User: How can a nanobody grip a surface where acidic side chains, which favor water, lie among exposed hydrophobic ones? The target is the large ribosomal RNA subunit accumulation protein YceD from Tolumonas, or possibly one domain of it.

Target: MQKVKLPIKIDPVRCAAKRLDYQGIVEAKHMPRLAESSKRIVGDIEATLSLFTDAQGLVVLQGTAEVTLIVECQRCSGEFEYHCKAAFSYTPLLKNTIEDELPESYELVELDENGEFDLNELLEDELILSMPIVAMHPEDECPMAGAQMTWGEINPADERPNPFAVLTSLKRK

Starting nanobody: QVQLVESGGALVQPGGSLRLSCAASGFLFIYARSRWYRQAPGKEREWVAGMRRFSGSTSYEDSVKGRFTISRDDARNTVYLQMNSLKPEDTAVYYCNVRRKPSYWGQGTQVTVSS

Backbone model:
Amino acid sequence: MQKVKLPIKIDPVRCAAKRLDYQGIVEAKHMPRLAESSKRIVGDIEATLSLFTDAQGLVVLQGTAEVTLIVECQRCSGEFEYHCKAAFSYTPLLKNTIEDELPESYELVELDENGEFDLNELLEDELILSMPIVAMHPEDECPMAGAQMTWGEINPADERPNPFAVLTSLKRK
Amino acid sequence: QVQLVESGGALVQPGGSLRLSCAASGFLFIYARSRWYRQAPGKEREWVAGMRRFSGSTSYEDSVKGRFTISRDDARNTVYLQMNSLKPEDTAVYYCNVRRKPSYWGQGTQVTVSS
């Protein structure tokens, strides 16, 4: 059974008025920045999207993205599969949007002149942000597992991977 | 600690140009969605331009398209707003913003377009 390809451009206001849900794929060829951030992308990106109006009257794009990447283990230099998963909530920037009144969990996305945003760019950004800063095999799968364990080496997925140790942490909410 | 510092605001004549800067500390702009807003006296703050993470794809409010350009210098960790063909309607305090849960704002820089 072929999976449904997701649209490249989405009108979030119209889709939320219809309470649309999407489940499908984005082809890996549309993810060049993700490909550069890994050794390669395996297969396609799988995504779900729900568009609706929340209880405060905000238009919301809520969803998930998943992809399998080949990454290099920073401990042993061997390649392994990393199952990258992201969850996100966005609200479109509209004329009446007041930035400081938006729920902290919502990201803000700008619309083009047709009232649409680019889904491929949004999903790619979210997947890159979900990648670990330091990729390592699970402890029991790495031939170079050391005796010393540092904070986060056993389960790096418990921490949002980010280069922001000296910067503001980018946290999913 | 995240800080944003805008600079470059000035008094200019109609048709003139300015470049605003927003220098950041505590994070890198390449990992953030950055935006310029402006607020004219007695009006609500309005979005002017935005830049996406990584690729730096840009977007603009209709009234400034073709006149304003947002850009990013990753080596200096600075976002710019190049403003050309300025009009009296562009008179406002301009704010740099990042939304990183919570939103962070600079203190603003005044742009006045007057003959």

Reply: Burying a carboxylate costs hydration, which salt bridges or hydrogen bonds must repay, while hydrophobic groups need a close fit. All structures and effects here are computed, from a model's comparison of predicted interfaces, and none is measured. Numbering runs sequentially along each chain, without an antibody scheme. Each mutant is judged against the reference, the best design so far.

User: The binder's Arg33, in CDR1, forms a salt bridge with target Glu110. What does Arg33Tyr do?

Reply: It is expected to reduce affinity. The tyrosine packs on target Leu108 and hydrogen-bonds to Glu110, but the pose shifts and binder Arg35 loses its bonds to both. The ring may disturb that neighbor.

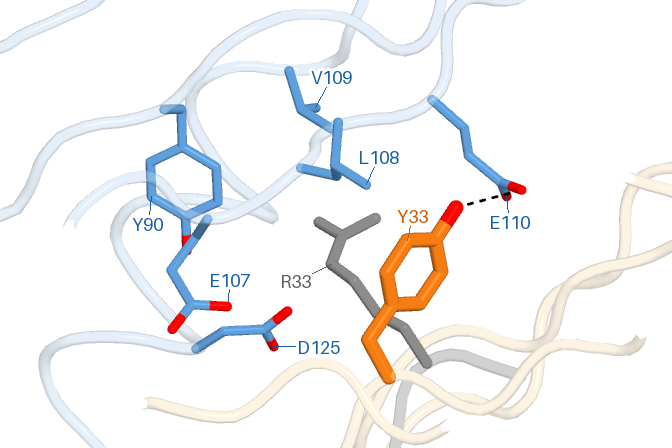
Arg33Tyr near target Leu108 and Glu110, with the old side chain gray, the new one orange and target residues blue. In every panel, a dashed line is a polar contact in that particular model; a bond that most other predictions lack is treated as absent in the text.

User: What about Arg35His/Phe54Tyr/Ser103Thr? Binder Arg35 bonds to target Glu110 and the Leu108 backbone, Phe54 in CDR2 contacts the target's Arg33, Asp125, Ile128 and Leu129, and Ser103 in CDR3 hydrogen-bonds to Glu99.

Reply: The predicted effect is strongly negative, and no reliable binding mode emerges. Histidine lacks arginine's reach and dependable charge, a plausible cause, though any of the three could contribute.

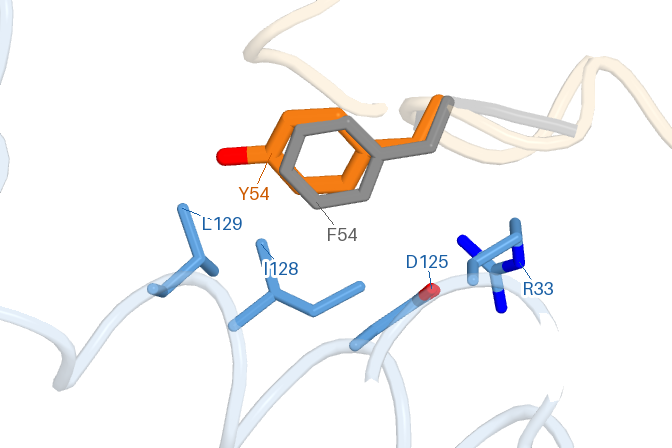
Phe54Tyr, laid onto the earlier pose, near the target's Arg33, Asp125, Ile128 and Leu129.

User: Phe27Gln/Arg33Lys/Phe54Val alters those same binder positions 33 and 54, plus a CDR1 ring resting on target Leu167. How does it fare?

Reply: This mutant is expected to be a much weaker binder, and its placement is uncertain. Removing two aromatic rings may cost too much hydrophobic contact, but the effects cannot be separated.

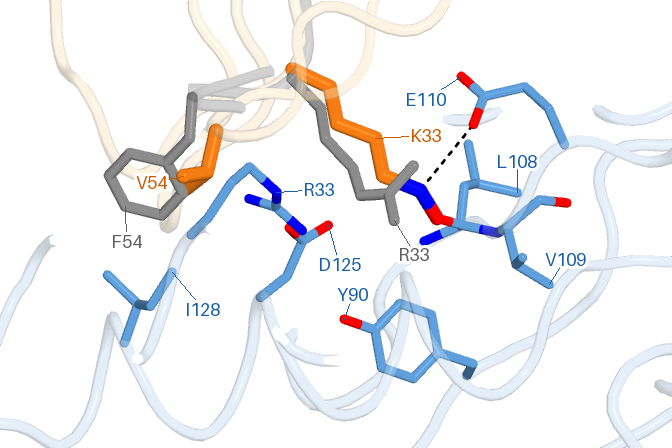
Arg33Lys and Phe54Val near the target's Arg33, Glu110, Asp125 and Ile128.

User: Binder Ser57, in CDR2, only grazes target Glu121. And Ser57Thr?

Reply: Predicted affinity is essentially unchanged. Threonine also just brushes Glu121, so its extra methyl seems to add little.

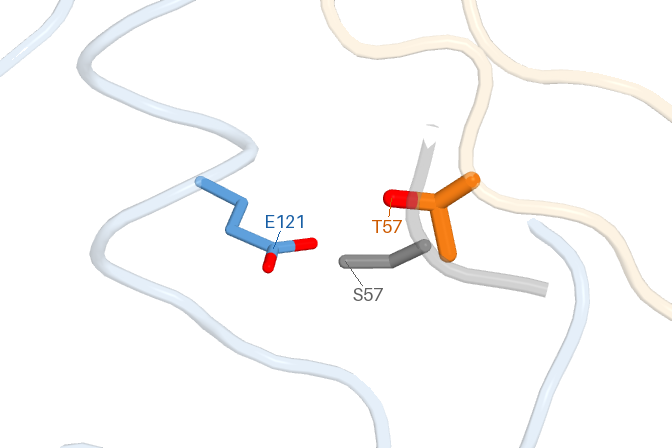
Ser57Thr beside target Glu121.

User: Binder Tyr31, in CDR1, lies against target Phe164, and Ser55 against the target's Arg33. What comes of Tyr31Phe/Ser55Asn?

Reply: It is inferior by the score. In a shifted pose, Phe31 meets target Leu129, Asn55 has no lasting partner, and binder Arg35 lets go of Leu108 and Glu110. That loss may explain the decline, whichever mutation triggers it.

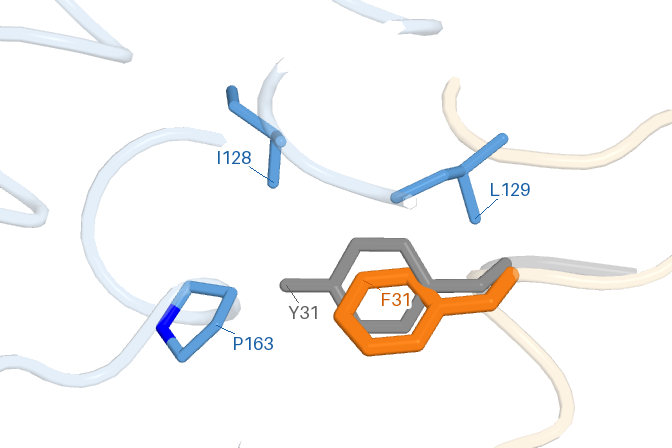
Tyr31Phe near target Ile128, Leu129 and Pro163, with the old binder laid onto the new pose.

User: Binder Arg99, in CDR3, pairs with target Glu99 and hydrogen-bonds to the backbone of Glu99, Leu102, Pro103 and Tyr106. What happens with Arg99Val?

Reply: Affinity is expected to fall sharply, and the model finds no convincing pose. Arginine can donate hydrogen bonds to several carbonyls while balancing an acid. Valine's side chain does neither, which probably removes an anchor.

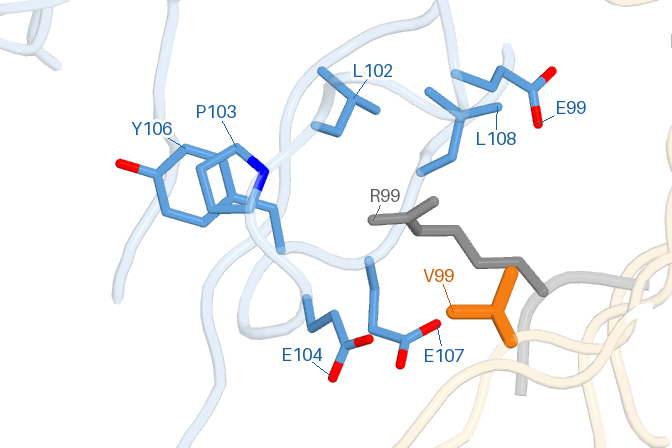
Arg99Val among target Glu99, Leu102, Pro103 and Tyr106.

User: Binder Tyr104, also in CDR3, has no persistent target contact. Does Tyr104Leu matter?

Reply: The predicted effect is negative. Leucine finds no partner either, although the pose moves and binder Arg33 gains a bond to the target's Leu108 backbone. The contacts don't explain the decline; perhaps tyrosine supports the loop's shape.

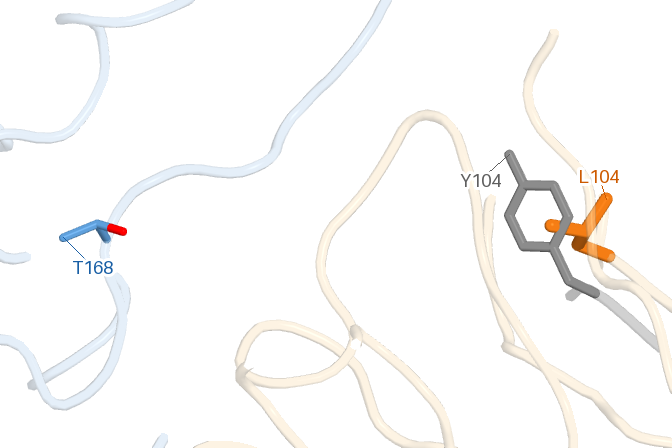
Tyr104Leu near target Thr168.

User: Arg35Gly/Arg99His replaces the binder arginines that face target Glu110 and Glu99. What is the result?

Reply: A far weaker binder is expected, with no dependable pose. Both salt bridges and their accompanying backbone bonds are presumably lost, although this pair cannot show what Arg35 contributes alone.

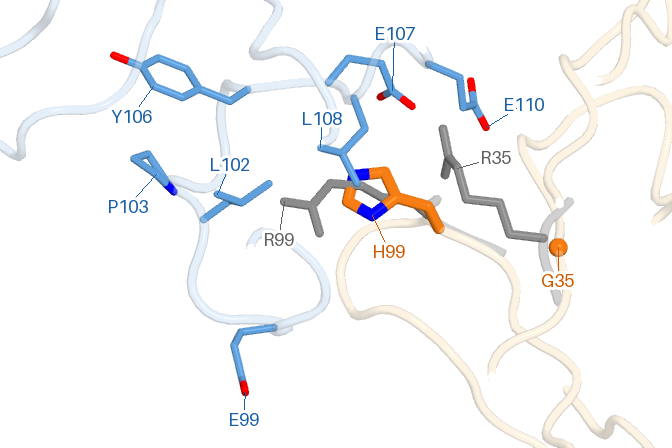
Arg99His and Arg35Gly near target Glu99, Tyr106, Leu108 and Glu110.

User: How about Gly26Tyr/Tyr104Asn? Binder Gly26 skims target Val166, and Tyr104 has no regular partner.

Reply: The mutant is far inferior by the score and cannot be placed reliably. Such sparse contacts don't account for that. Either mutation might distort its loop, since glycine permits unusual backbone angles and a ring can brace its neighbors.

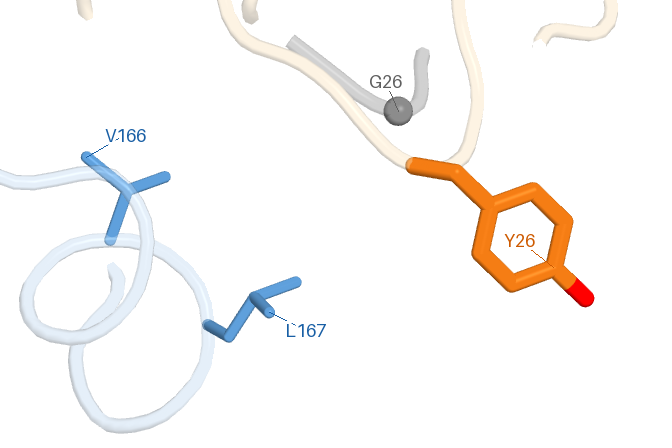
Gly26Tyr beside target Val166 and Leu167.

User: Binder Leu28 rests on target Leu167, Arg100 brushes Leu170, and Ser103 hydrogen-bonds to Glu99. What does Leu28Lys/Arg100Lys/Ser103Ala give?

Reply: These mutations are expected to reduce affinity. Neither lysine holds a contact, and alanine touches Glu99 without the hydrogen bond. Framework salt bridges to target Lys95 and Glu113 also disappear. Several small losses probably add up.

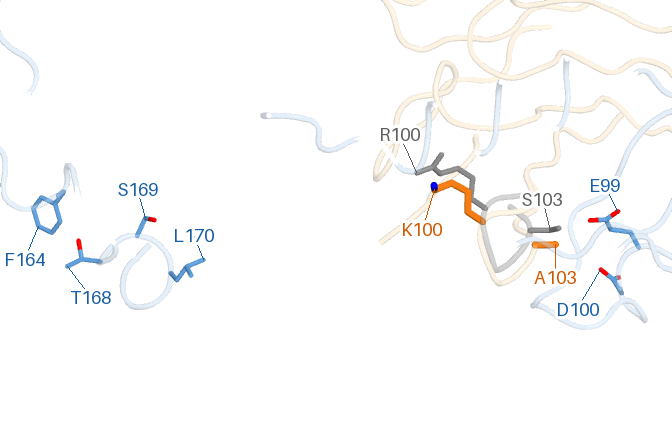
Arg100Lys and Ser103Ala near target Glu99, Asp100 and Leu170.

User: Binder Pro102, in CDR3, makes only glancing contact with target Glu104. What about Pro102Gly?

Reply: It is expected to enhance affinity greatly, and becomes the reference. Gly102 forms a backbone-to-backbone hydrogen bond with Glu104. Glycine has the amide hydrogen that proline lacks, and more freedom to turn, which likely lets the loop settle. As the pose shifts, binder Arg100 pairs with target Glu126, and Arg53 trades Glu107 for Asp125.

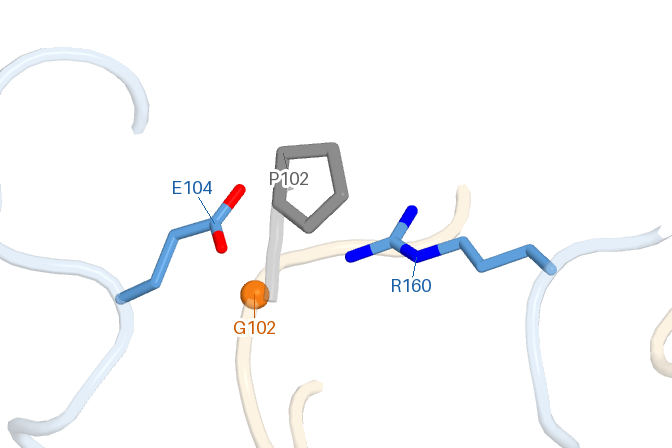
Pro102Gly near target Glu104 and Arg160.

User: In this reference, binder Tyr31 contacts target Leu167, Phe54 contacts the target's Arg33, and Ser57 has no stable partner. How does Tyr31Leu/Phe54Leu/Ser57Thr compare?

Reply: The predicted effect is large and negative. Leu31 keeps Leu167, Leu54 reaches target Asp125, Ile128 and Leu129, and Thr57 stays free. However, the binder moves and loses the salt bridges from Arg53 and Arg100, which may outweigh the new packing.

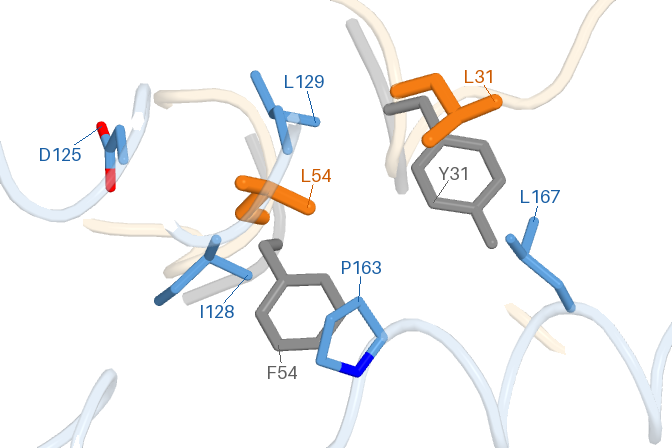
Phe54Leu and Tyr31Leu near target Ile128, Leu129 and Leu167, with the old binder laid onto the new pose.

User: And Phe54Leu alone, replacing the ring that lies on the target's Arg33?

Reply: It too is expected to be a much weaker binder. Leucine again packs on Asp125, Ile128 and Leu129, but binder Arg35 loses its bond to the Leu108 backbone, and framework Tyr37 and Trp47 lose packing on Glu99 and Glu110. In this background, the local fit seems to pull other contacts out of place.

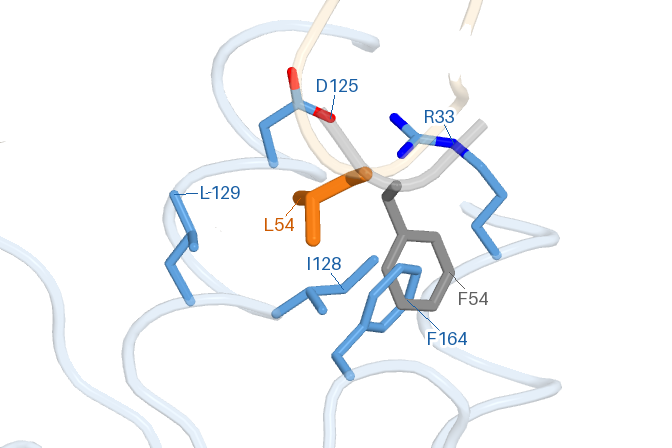
Phe54Leu near the target's Arg33, Asp125, Ile128 and Leu129, with the old binder laid onto the new pose.

User: What about Tyr31Leu alone, at the contact with target Leu167?

Reply: By the score, it is markedly inferior. The pose shifts, yet leucine still touches Leu167, so the contacts offer little explanation. A broad ring may fill this space better.

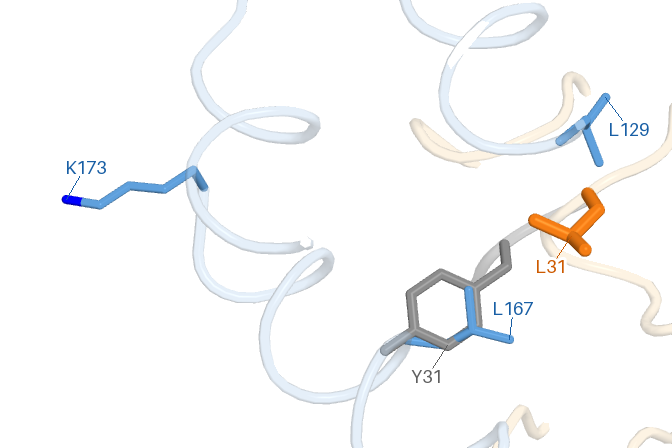
Tyr31Leu near target Leu129, Leu167 and Lys173.

User: Binder Ala32 scarcely reaches target Phe164, Arg53 pairs with Asp125 and packs on Leu129, and Ser57 is free. What does Ala32Phe/Arg53Pro/Ser57Thr do?

Reply: The predicted effect is positive, making this the reference. Phe32 packs on target Leu129 and Leu170, Pro53 touches Asp125 without a salt bridge, and Thr57 grazes Glu121. Added hydrophobic burial and a stiffer CDR2 could both help, but neither is tested alone.

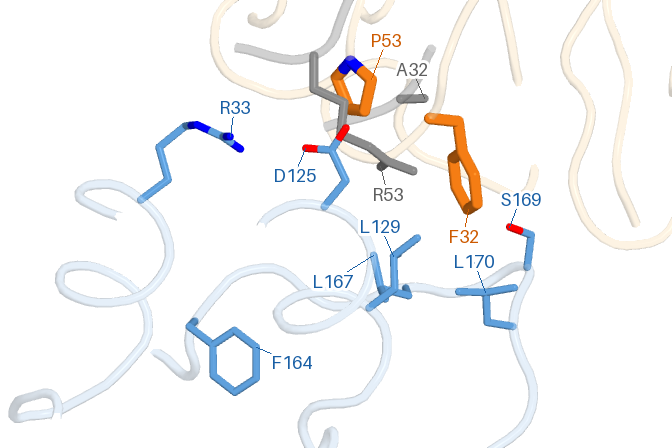
Arg53Pro and Ala32Phe near target Asp125, Leu129, Phe164 and Leu170.

User: Now binder Leu28 lacks a steady contact, Tyr31 sits on target Leu129, and Phe54 on the target's Arg33 and Ile128. What of Leu28Ile/Tyr31Leu/Phe54Leu?

Reply: It is expected to reduce affinity substantially. Ile28 brushes target Leu167, Leu31 moves to Pro163 and Phe164, and Leu54 meets Ile128 and Leu129. The pose shifts, and binder Tyr37 loses its packing on Glu99. Tyr31Leu is a suspect, given its predicted cost alone, but the other two may contribute.

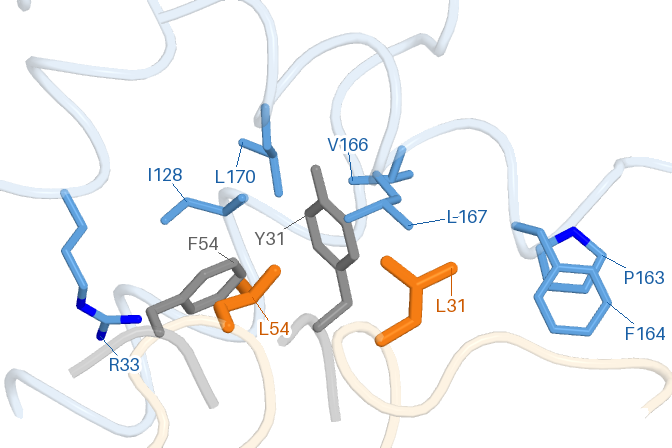
Tyr31Leu and Phe54Leu near target Ile128, Pro163 and Phe164.

User: Binder Arg33 bridges to target Glu110 and Asp125, while Phe54 still lies on the target's Arg33 and Ile128. How does Arg33Ser/Phe54Leu fare?

Reply: This mutant is expected to be a stronger binder and becomes the reference. Ser33 makes no lasting contact, while Leu54 packs on Asp125, Ile128 and Leu129. The pose shifts, binder Arg52 bonds to target Tyr90, and Ser55 engages Glu121 and Asp125. A small residue at binder position 33 may give CDR2 room to settle with leucine, although serine is never tested alone.

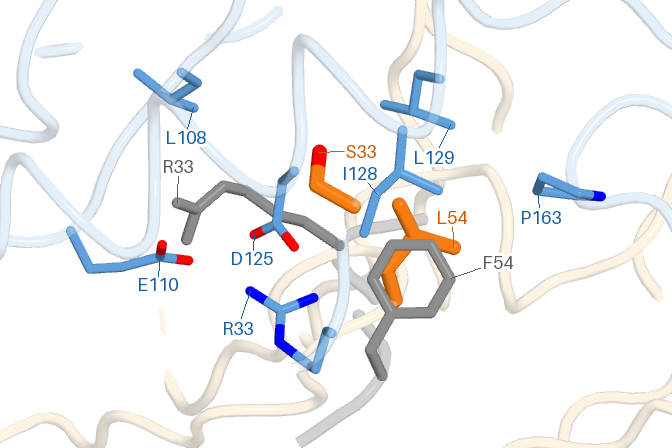
Phe54Leu and Arg33Ser near the target's Arg33, Glu110, Asp125, Ile128 and Leu129.

User: Which design is best overall, and what does this target want?

Reply: The best carries Ala32Phe/Arg33Ser/Arg53Pro/Phe54Leu/Ser57Thr/Pro102Gly and is expected to be a much stronger binder than the start, with a confidently modelled interface.

Final nanobody: QVQLVESGGALVQPGGSLRLSCAASGFLFIYFSSRWYRQAPGKEREWVAGMRPLSGTTSYEDSVKGRFTISRDDARNTVYLQMNSLKPEDTAVYYCNVRRKGSYWGQGTQVTVSS

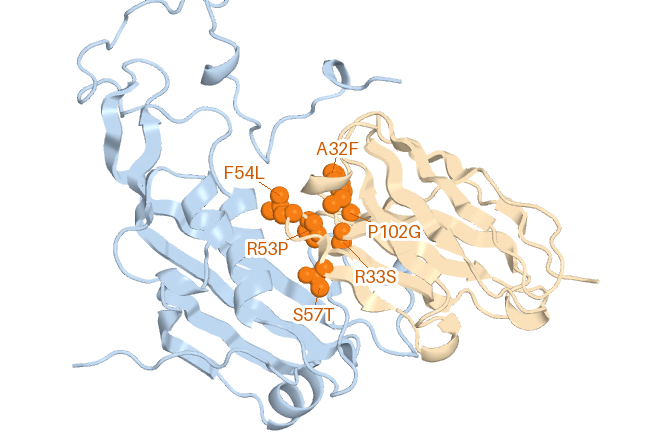
The whole final complex, with the target pale blue, the binder pale orange and side chains that differ from the start as orange spheres.

The predictions favor arginines that bond to both an acid and the backbone: binder Arg99 at target Glu99 and its adjoining loop and, on less direct evidence, Arg35 at Glu110 and Leu108. Binder Arg52 and Arg100 pair with acids on the target's helix at Glu121, Asp125 and Glu126. Not every salt bridge is needed, since the best design gives up those from binder positions 33 and 53.

In CDR3, the predictions favor glycine at 102 for its backbone bond, with Ser103 and framework Tyr37 and Trp105 supplying hydrogen bonds to target Glu99 and Asp100. The hydrophobic patch around target Ile128, Leu129, Phe164 and Leu167 suits binder Leu28, Tyr31, Phe32 and Leu54, though Leu54 is favored only alongside Ser33 in the background carrying Phe32, Pro53 and Thr57.

The predictions argue against replacing binder Arg99, putting leucine at 31 or tyrosine at 33, and changing Tyr104 merely because it makes no contact. They also discourage local packing gains that displace the polar contacts elsewhere.